Scientist: The target is a bacterial GAD-like protein, possibly just one domain of it: MRGSKMLRDFKKEKEMPKEIIEKYKGQVLNEIIEIWKNYGLGNFLNGYLRVINPDDYKELVEETYFSGKESIPLFTTAFADVITWENNNI

The starting nanobody, numbered sequentially along its chain, is: DVQLQESGGGSVQAGGSLTLSCTASGLGSSILLMGWYRQAPGKERELIATIQSNGRIDYKDSVQGRFIITRDNTGDNTKSTVTLQMNRLKPEDTAVYYCNTFDLRSALDTWGQGTRVTVSS

Modelled complex:
Amino acid sequence: MRGSKMLRDFKKEKEMPKEIIEKYKGQVLNEIIEIWKNYGLGNFLNGYLRVINPDDYKELVEETYFSGKESIPLFTTAFADVITWENNNI
Amino acid sequence: DVQLQESGGGSVQAGGSLTLSCTASGLGSSILLMGWYRQAPGKERELIATIQSNGRIDYKDSVQGRFIITRDNTGDNTKSTVTLQMNRLKPEDTAVYYCNTFDLRSALDTWGQGTRVTVSS
């Protein structure tokens, strides 16, 4: 079995806290959980995407969206966008 | 695995135009992101344009208004093509240009082999 999880240019800043990983299991794709476990917090795609801790961005997402349920911020972009997981979608 | 095939490029006089193309194959139907990066000799690779699956486009300021990224996912679930139309080229646009994809569902980023663009004054 080949592991194909390859964020080849990931620059790690720190670990994703284990309590965050446990909190969001079952609420986001397993692939997101694996990114958090295997890479942590940091950036890739030459800094275009940054993996973020969802709990650090909750207030910003609430200001942008009227629905807060299952609106889970996952990444920020170099252009100040927040990419969120909503209802099994991005 | 995702495969990227880049084409286009070459040499052009300043003020001219070139079109780069990148076809991603071997993928599912949900590539989140496709984009173009470039690297001039002795410099760091830099992002120049991206297009997300929802149609959002971002450009680096230095190419805004001159470069146009488009994405075509027509009918073929196994392929996706991104095109970069480069207009009013300047000598400082000389670089190797790389296509890139990120697919969230496989947690896979893939880079093209690079395509040389040379702009003469």

Colleague: Every structure here is computed rather than measured, as is every verdict on whether a mutation strengthens binding, weakens it or leaves it alone.

Scientist: The first mutant changes the nanobody from D to E at position 58, in CDR2, and from F to L at position 102, in CDR3. How does it fare?

Colleague: The pair is predicted to be neutral, so the starting design remains the running best. E58 keeps the hydrogen bond to the target's Y48 and, being longer, also reaches its T77. But where F102 lies against the target's L7, F44, L45 and L49, the smaller L102 touches only F44. The binder's Q52 also loses its hydrogen bond to Y48. Gains and losses may cancel, though this mutant can't separate them.

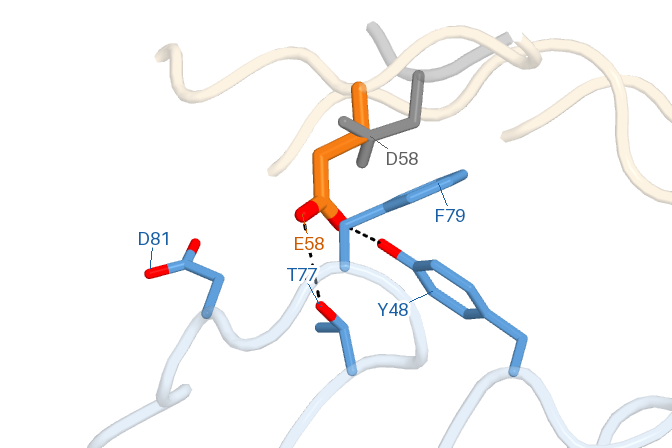
D to E at position 58, with the old side chain in gray, the new one in orange and the target's Y48, T77, F79 and D81 in blue. The close-ups each come from a single predicted structure, whose polar contacts are dashed; the text counts only contacts that most of the models share.

Scientist: What about D to L at position 109, in CDR3?

Colleague: It is predicted to be tolerated, with no gain, and isn't kept. D109 rests against the target's L7 and L45, close to the like charge of its D9. Leucine removes that possible repulsion but keeps only the L45 contact, and the binder's Q52 again lets go of the target's Y48.

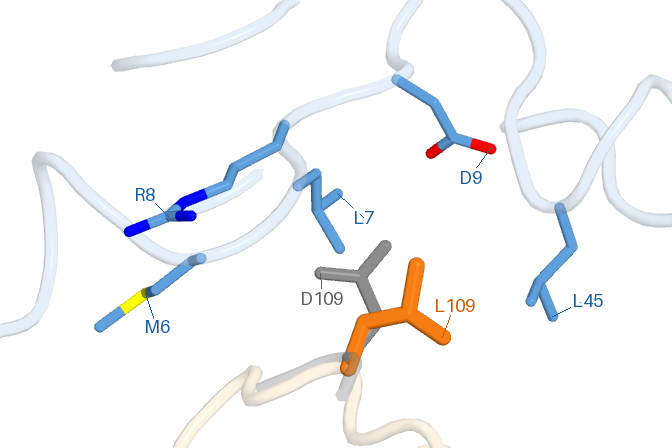
D to L at position 109, beside the target's M6, L7, R8, D9 and L45.

Scientist: And A to M at position 107, in the same loop?

Colleague: That is expected neither to help nor to hurt, so alanine stays. For all its length, methionine finds only the same partner, the target's helical I35. The binder's D109 gains a salt bridge to the target's R8, while its Y37 and R45 lose touch with the target's N46, and its Q52 loses the bond to Y48.

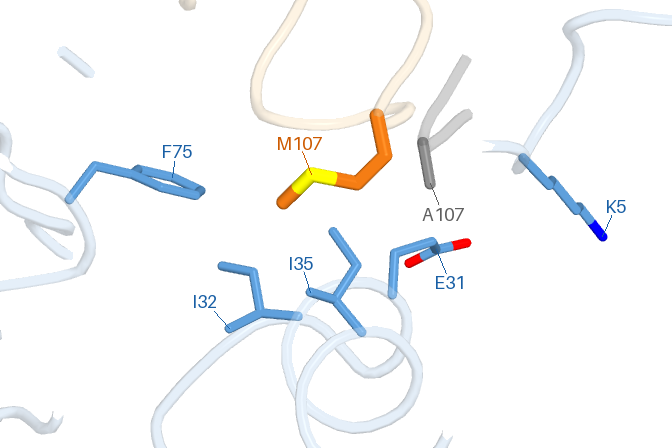
A to M at position 107, with the target's K5, E31, I32, I35 and F75.

Scientist: Suppose CDR2 goes from T to K at position 50.

Colleague: The prediction is neutral, and the running best stands. Threonine and lysine both lean on the target's Y48, and the binder's D58 now nestles against that ring too. Lysine's carbon chain can presumably stand in for threonine, while its charge finds no partner.

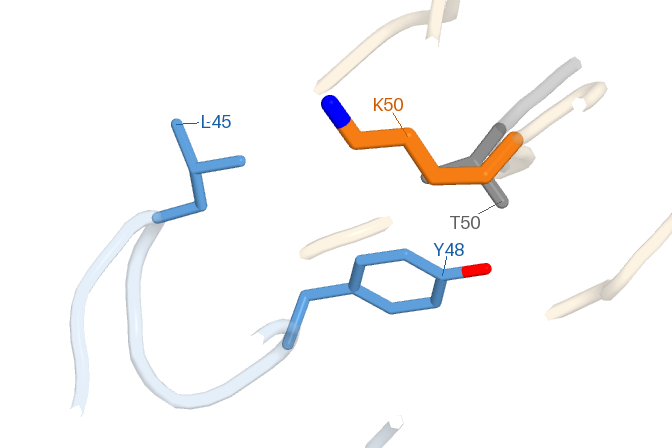
T to K at position 50, next to the target's L45 and Y48.

Scientist: What does L to V at position 104, in CDR3, do?

Colleague: It is predicted to be tolerated, without displacing the running best. L104 sits among the target's I32, F75 and I90, all hydrophobic. The shorter valine falls short of F75 but holds both isoleucines, which appears to be enough.

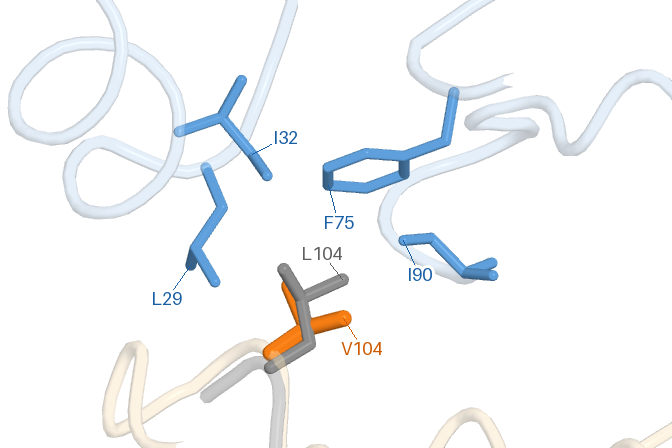
L to V at position 104, among the target's L29, I32, F75 and I90.

Scientist: And L to K at position 104?

Colleague: Lysine is predicted to be damaging, and leucine stays. The mutant has no reliable bound structure, so there are no new contacts to read. Since valine is accepted here, the likely trouble is the charge, which is costly to take out of water and place among the target's I32, F75 and I90.

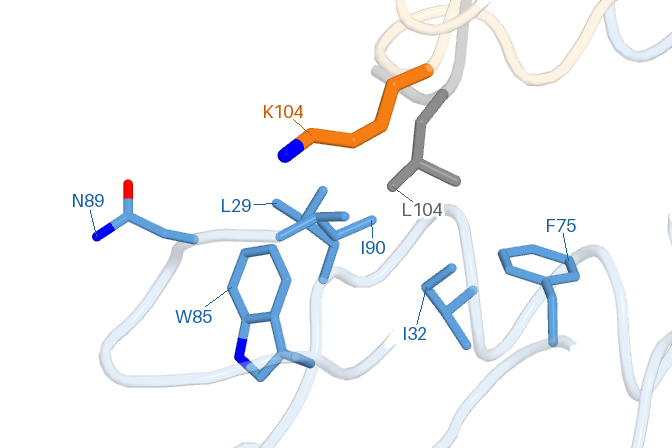
L to K at position 104, laid onto the earlier design's pose, with the target's L29, I32, F75, W85 and I90.

Scientist: How about F to D at position 102?

Colleague: This one is predicted to diminish binding and is set aside. No dependable binding arrangement emerges. Aspartate would put a short, charged group where the ring covers the target's L7, F44, L45 and L49. Leucine passes here alongside another mutation, so I infer that hydrophobic character matters more than the ring itself.

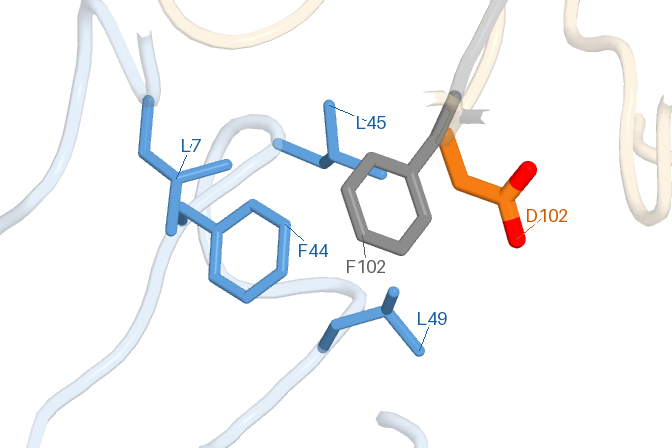
F to D at position 102, overlaid on the earlier design's pose beside the target's L7, F44, L45 and L49.

Scientist: Then there is S to T at position 106, also in CDR3.

Colleague: A neutral change, by prediction, and it isn't carried forward. Serine has no lasting contact with the target, and threonine only grazes its M6, so the added methyl has little to act on. The binder's D58 loses its hydrogen bond to the target's Y48 at no evident cost.

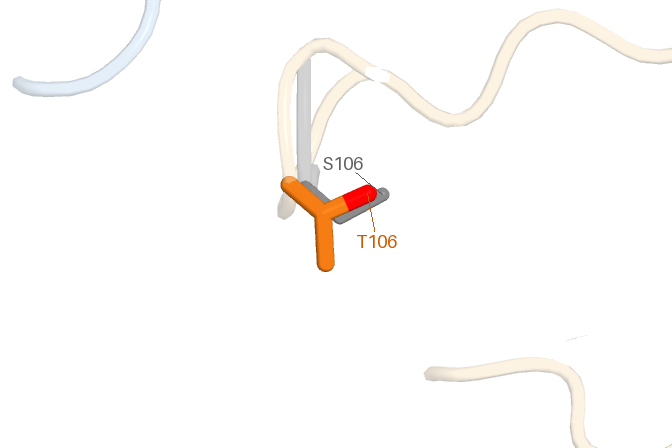
S to T at position 106, with no target residue near enough to be drawn.

Scientist: What if F to Y at position 102 is combined with D to S at position 109?

Colleague: Together they are predicted to be deleterious, so neither is kept. The complex can't be modelled with confidence. Tyrosine would bring a hydroxyl into the oily patch that F102 covers, and serine might be too short to reach the target's L7 and L45 as D109 does. Either or both could be responsible.

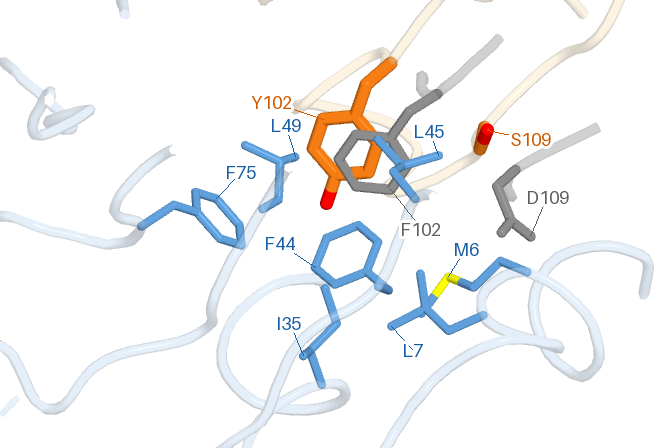
F to Y at position 102 and D to S at position 109, with the target's L7, F44, L45, L49 and F75.

Scientist: In CDR2, what happens with Q to Y at position 52?

Colleague: It is expected to hurt, leaving the running best as it is. Q52 forms a hydrogen bond with the target's Y48, and the tyrosine mutant gives no trustworthy pose. Other mutants lose that bond harmlessly, so its loss is a poor explanation. Perhaps a broad, rigid ring doesn't fit here.

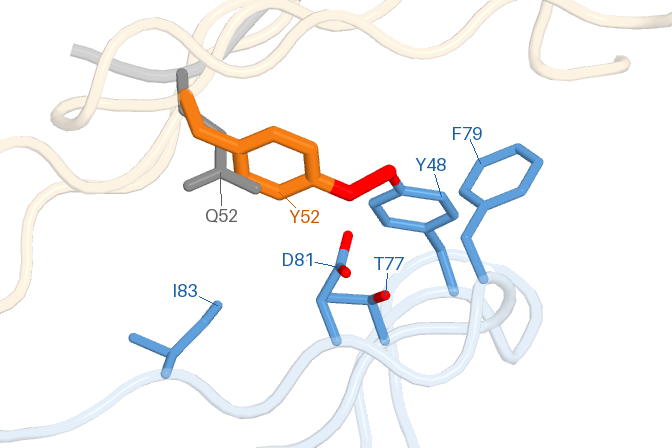
Q to Y at position 52, near the target's Y48, T77, F79, D81 and I83.

Scientist: And Q to R at position 52?

Colleague: Arginine is predicted to boost binding, and this mutant becomes the running best. In place of the hydrogen bond to the target's Y48, R52 forms a salt bridge with its D81 and lies against its I83, both on a strand. A long, flexible side chain with a positive tip seems well matched to an acid with a hydrophobic neighbor.

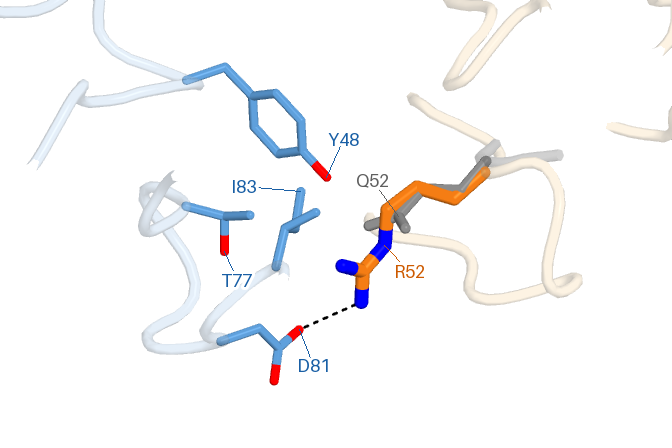
Q to R at position 52, with the target's Y48, T77, D81 and I83.

Scientist: From there, what about R to Y at position 52 together with S to M at position 106?

Colleague: The pair is predicted to be severely damaging, so R52 and S106 both stay. There is no credible bound model. Tyrosine can't form arginine's salt bridge with the target's D81, and it is already unfavorable on its own in the starting design. S106 only brushes the target's K5 and E31, and methionine's share of the damage is unknown.

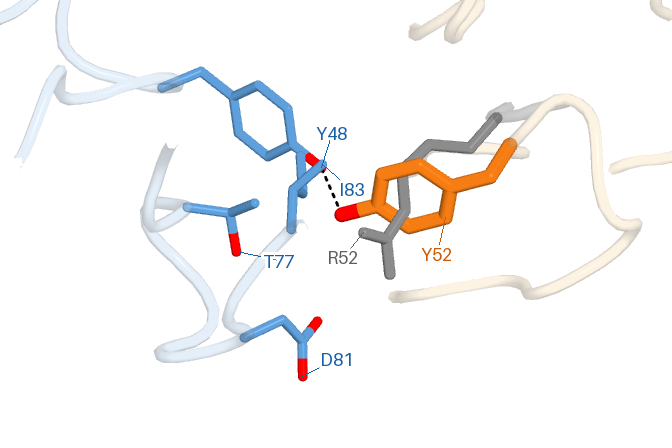
R to Y at position 52, beside the target's Y48, T77, D81 and I83.

Scientist: How does A to I at position 107 do?

Colleague: It is predicted to be advantageous and joins R52 in the running best. Alanine touches only the target's I35. Isoleucine adds its K5, L7, E31 and E34, and the backbone at 107 forms a hydrogen bond with that of the target's M6. This apparently outweighs the binder's L104 leaving the target's F75 and its L108 leaving K5. Methionine brings no gain in the starting design, so size alone seems insufficient. A branched shape may better fill the space between the target's helix and its N-terminal loop.

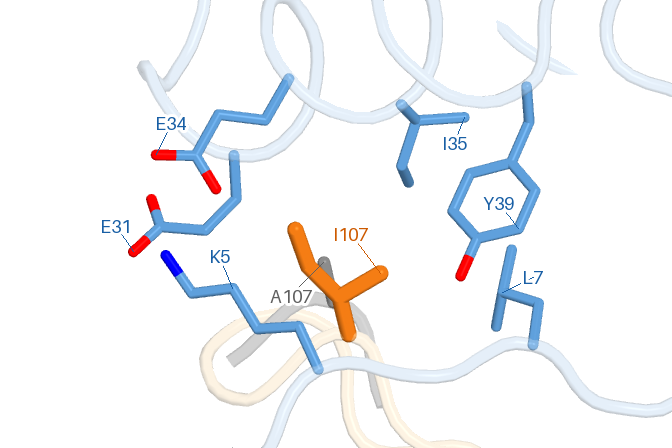
A to I at position 107, among the target's K5, L7, E31, E34, I35 and Y39.

Scientist: What about D to E at position 109?

Colleague: The predicted effect is beneficial, and the running best takes on E109. Like aspartate, it rests on the target's L7 and L45 and stays near the like charge of its D9. What is new is a hydrogen bond between its backbone and that of the target's M6. The extra methylene may let the main chain settle closer, although the contacts don't show how.

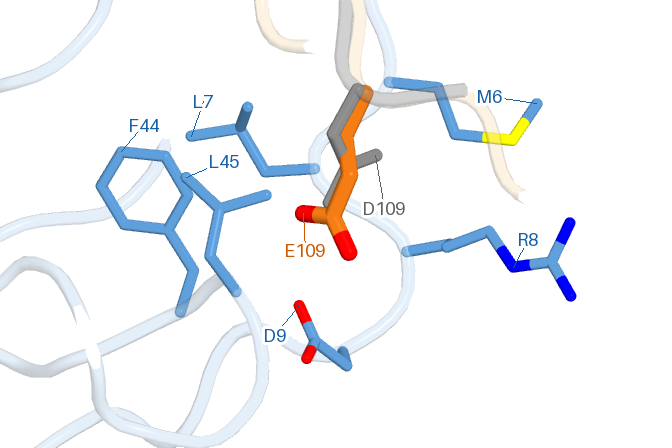
D to E at position 109, with the target's M6, L7, R8, D9, F44 and L45.

Scientist: And then E to S at position 109?

Colleague: Serine is predicted to diminish binding, so glutamate stays. S109 makes a hydrogen bond to the target's D9 but gives up the packing on its L7 and L45 and the backbone bond to its M6. Elsewhere, the binder's R52 bonds to the target's Y48, its L108 meets M6, and its D58 comes close to the negative D81. Taken with the neutral leucine, this suggests that reaching the hydrophobic surface matters more than avoiding the target's D9.

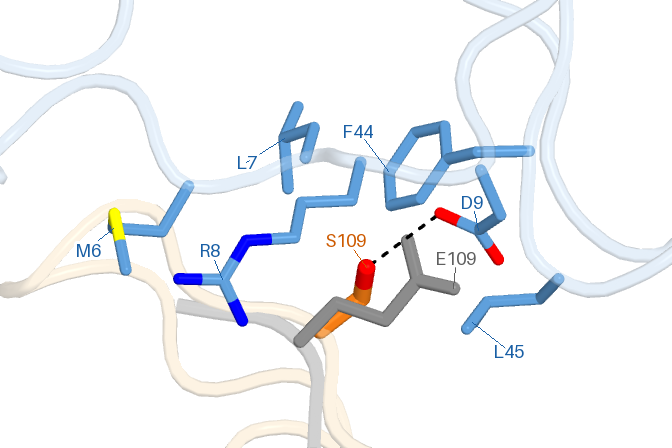
E to S at position 109, next to the target's M6, L7, R8, D9, F44 and L45.

Scientist: What comes of L to V at position 33, in CDR1, with D to E at position 58?

Colleague: They are expected to help, and both enter the running best. In this background D58 only touches the target's F79. E58 keeps that contact, lies against the target's Y48 and forms hydrogen bonds with Y48 and T77, despite nearing the like charge of D81. V33 holds on to Y48 but gives up leucine's contacts with the target's L45 and L49, and the binder's R45 loses its backbone bond to the target's N46. Glutamate's reach is a plausible source of the gain, but neither mutation appears alone, so the credit belongs to the pair.

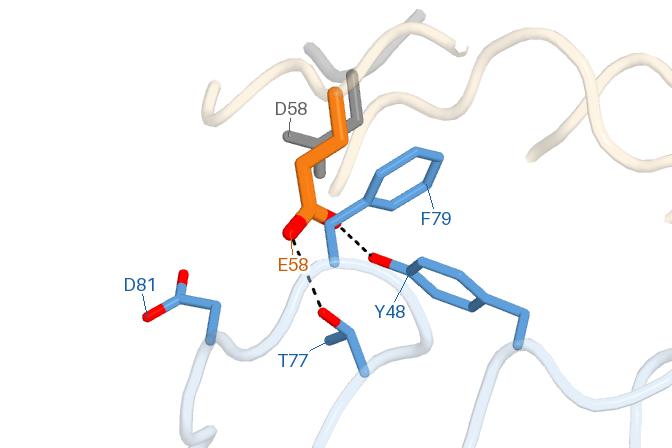
D to E at position 58, with the target's Y48, T77, F79 and D81.

Scientist: Which design comes out best overall?

Colleague: That last mutant, which carries V33, R52, E58, I107 and E109. Its interface is modelled with confidence, and it is predicted to bind far better than the starting design.

Its sequence is: DVQLQESGGGSVQAGGSLTLSCTASGLGSSILVMGWYRQAPGKERELIATIRSNGRIEYKDSVQGRFIITRDNTGDNTKSTVTLQMNRLKPEDTAVYYCNTFDLRSILETWGQGTRVTVSS

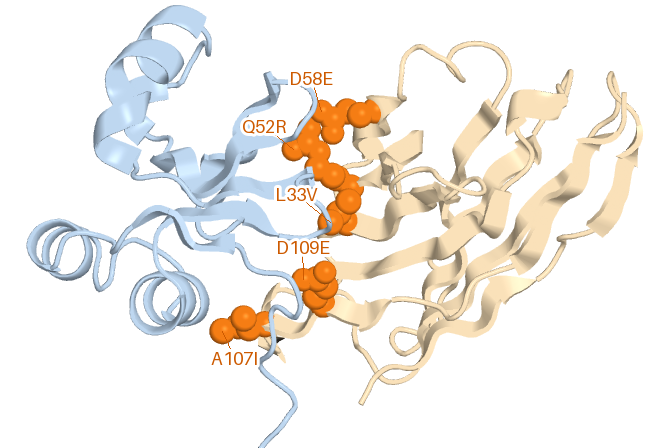
The whole final complex, with the target in pale blue, the binder in pale orange and the side chains that differ from the start as orange spheres.

Scientist: So what does this target want from a binder?

Colleague: The predictions favor a hydrophobic CDR3, with F102 over the target's L7, F44, L45 and L49, a branched I107 between its helix and N-terminal loop, and leucine or valine at 104. At 109 they favor glutamate, which reaches the target's L7 and L45 while its backbone pairs with M6.

In CDR2 they favor long, charged side chains: R52 joins R56 at the target's D81, and E58, in company with V33, bonds to its Y48 and T77. The binder's V33, L47 and T50 also gather around Y48, while the framework's Y37 and W111 cover the target's L45 and N46.

They disfavor aspartate at 102, lysine at 104, tyrosine at 52 and serine at 109. Overall, they favor keeping charge out of the target's hydrophobic patches and choosing side chains with the reach and shape to meet a specific partner.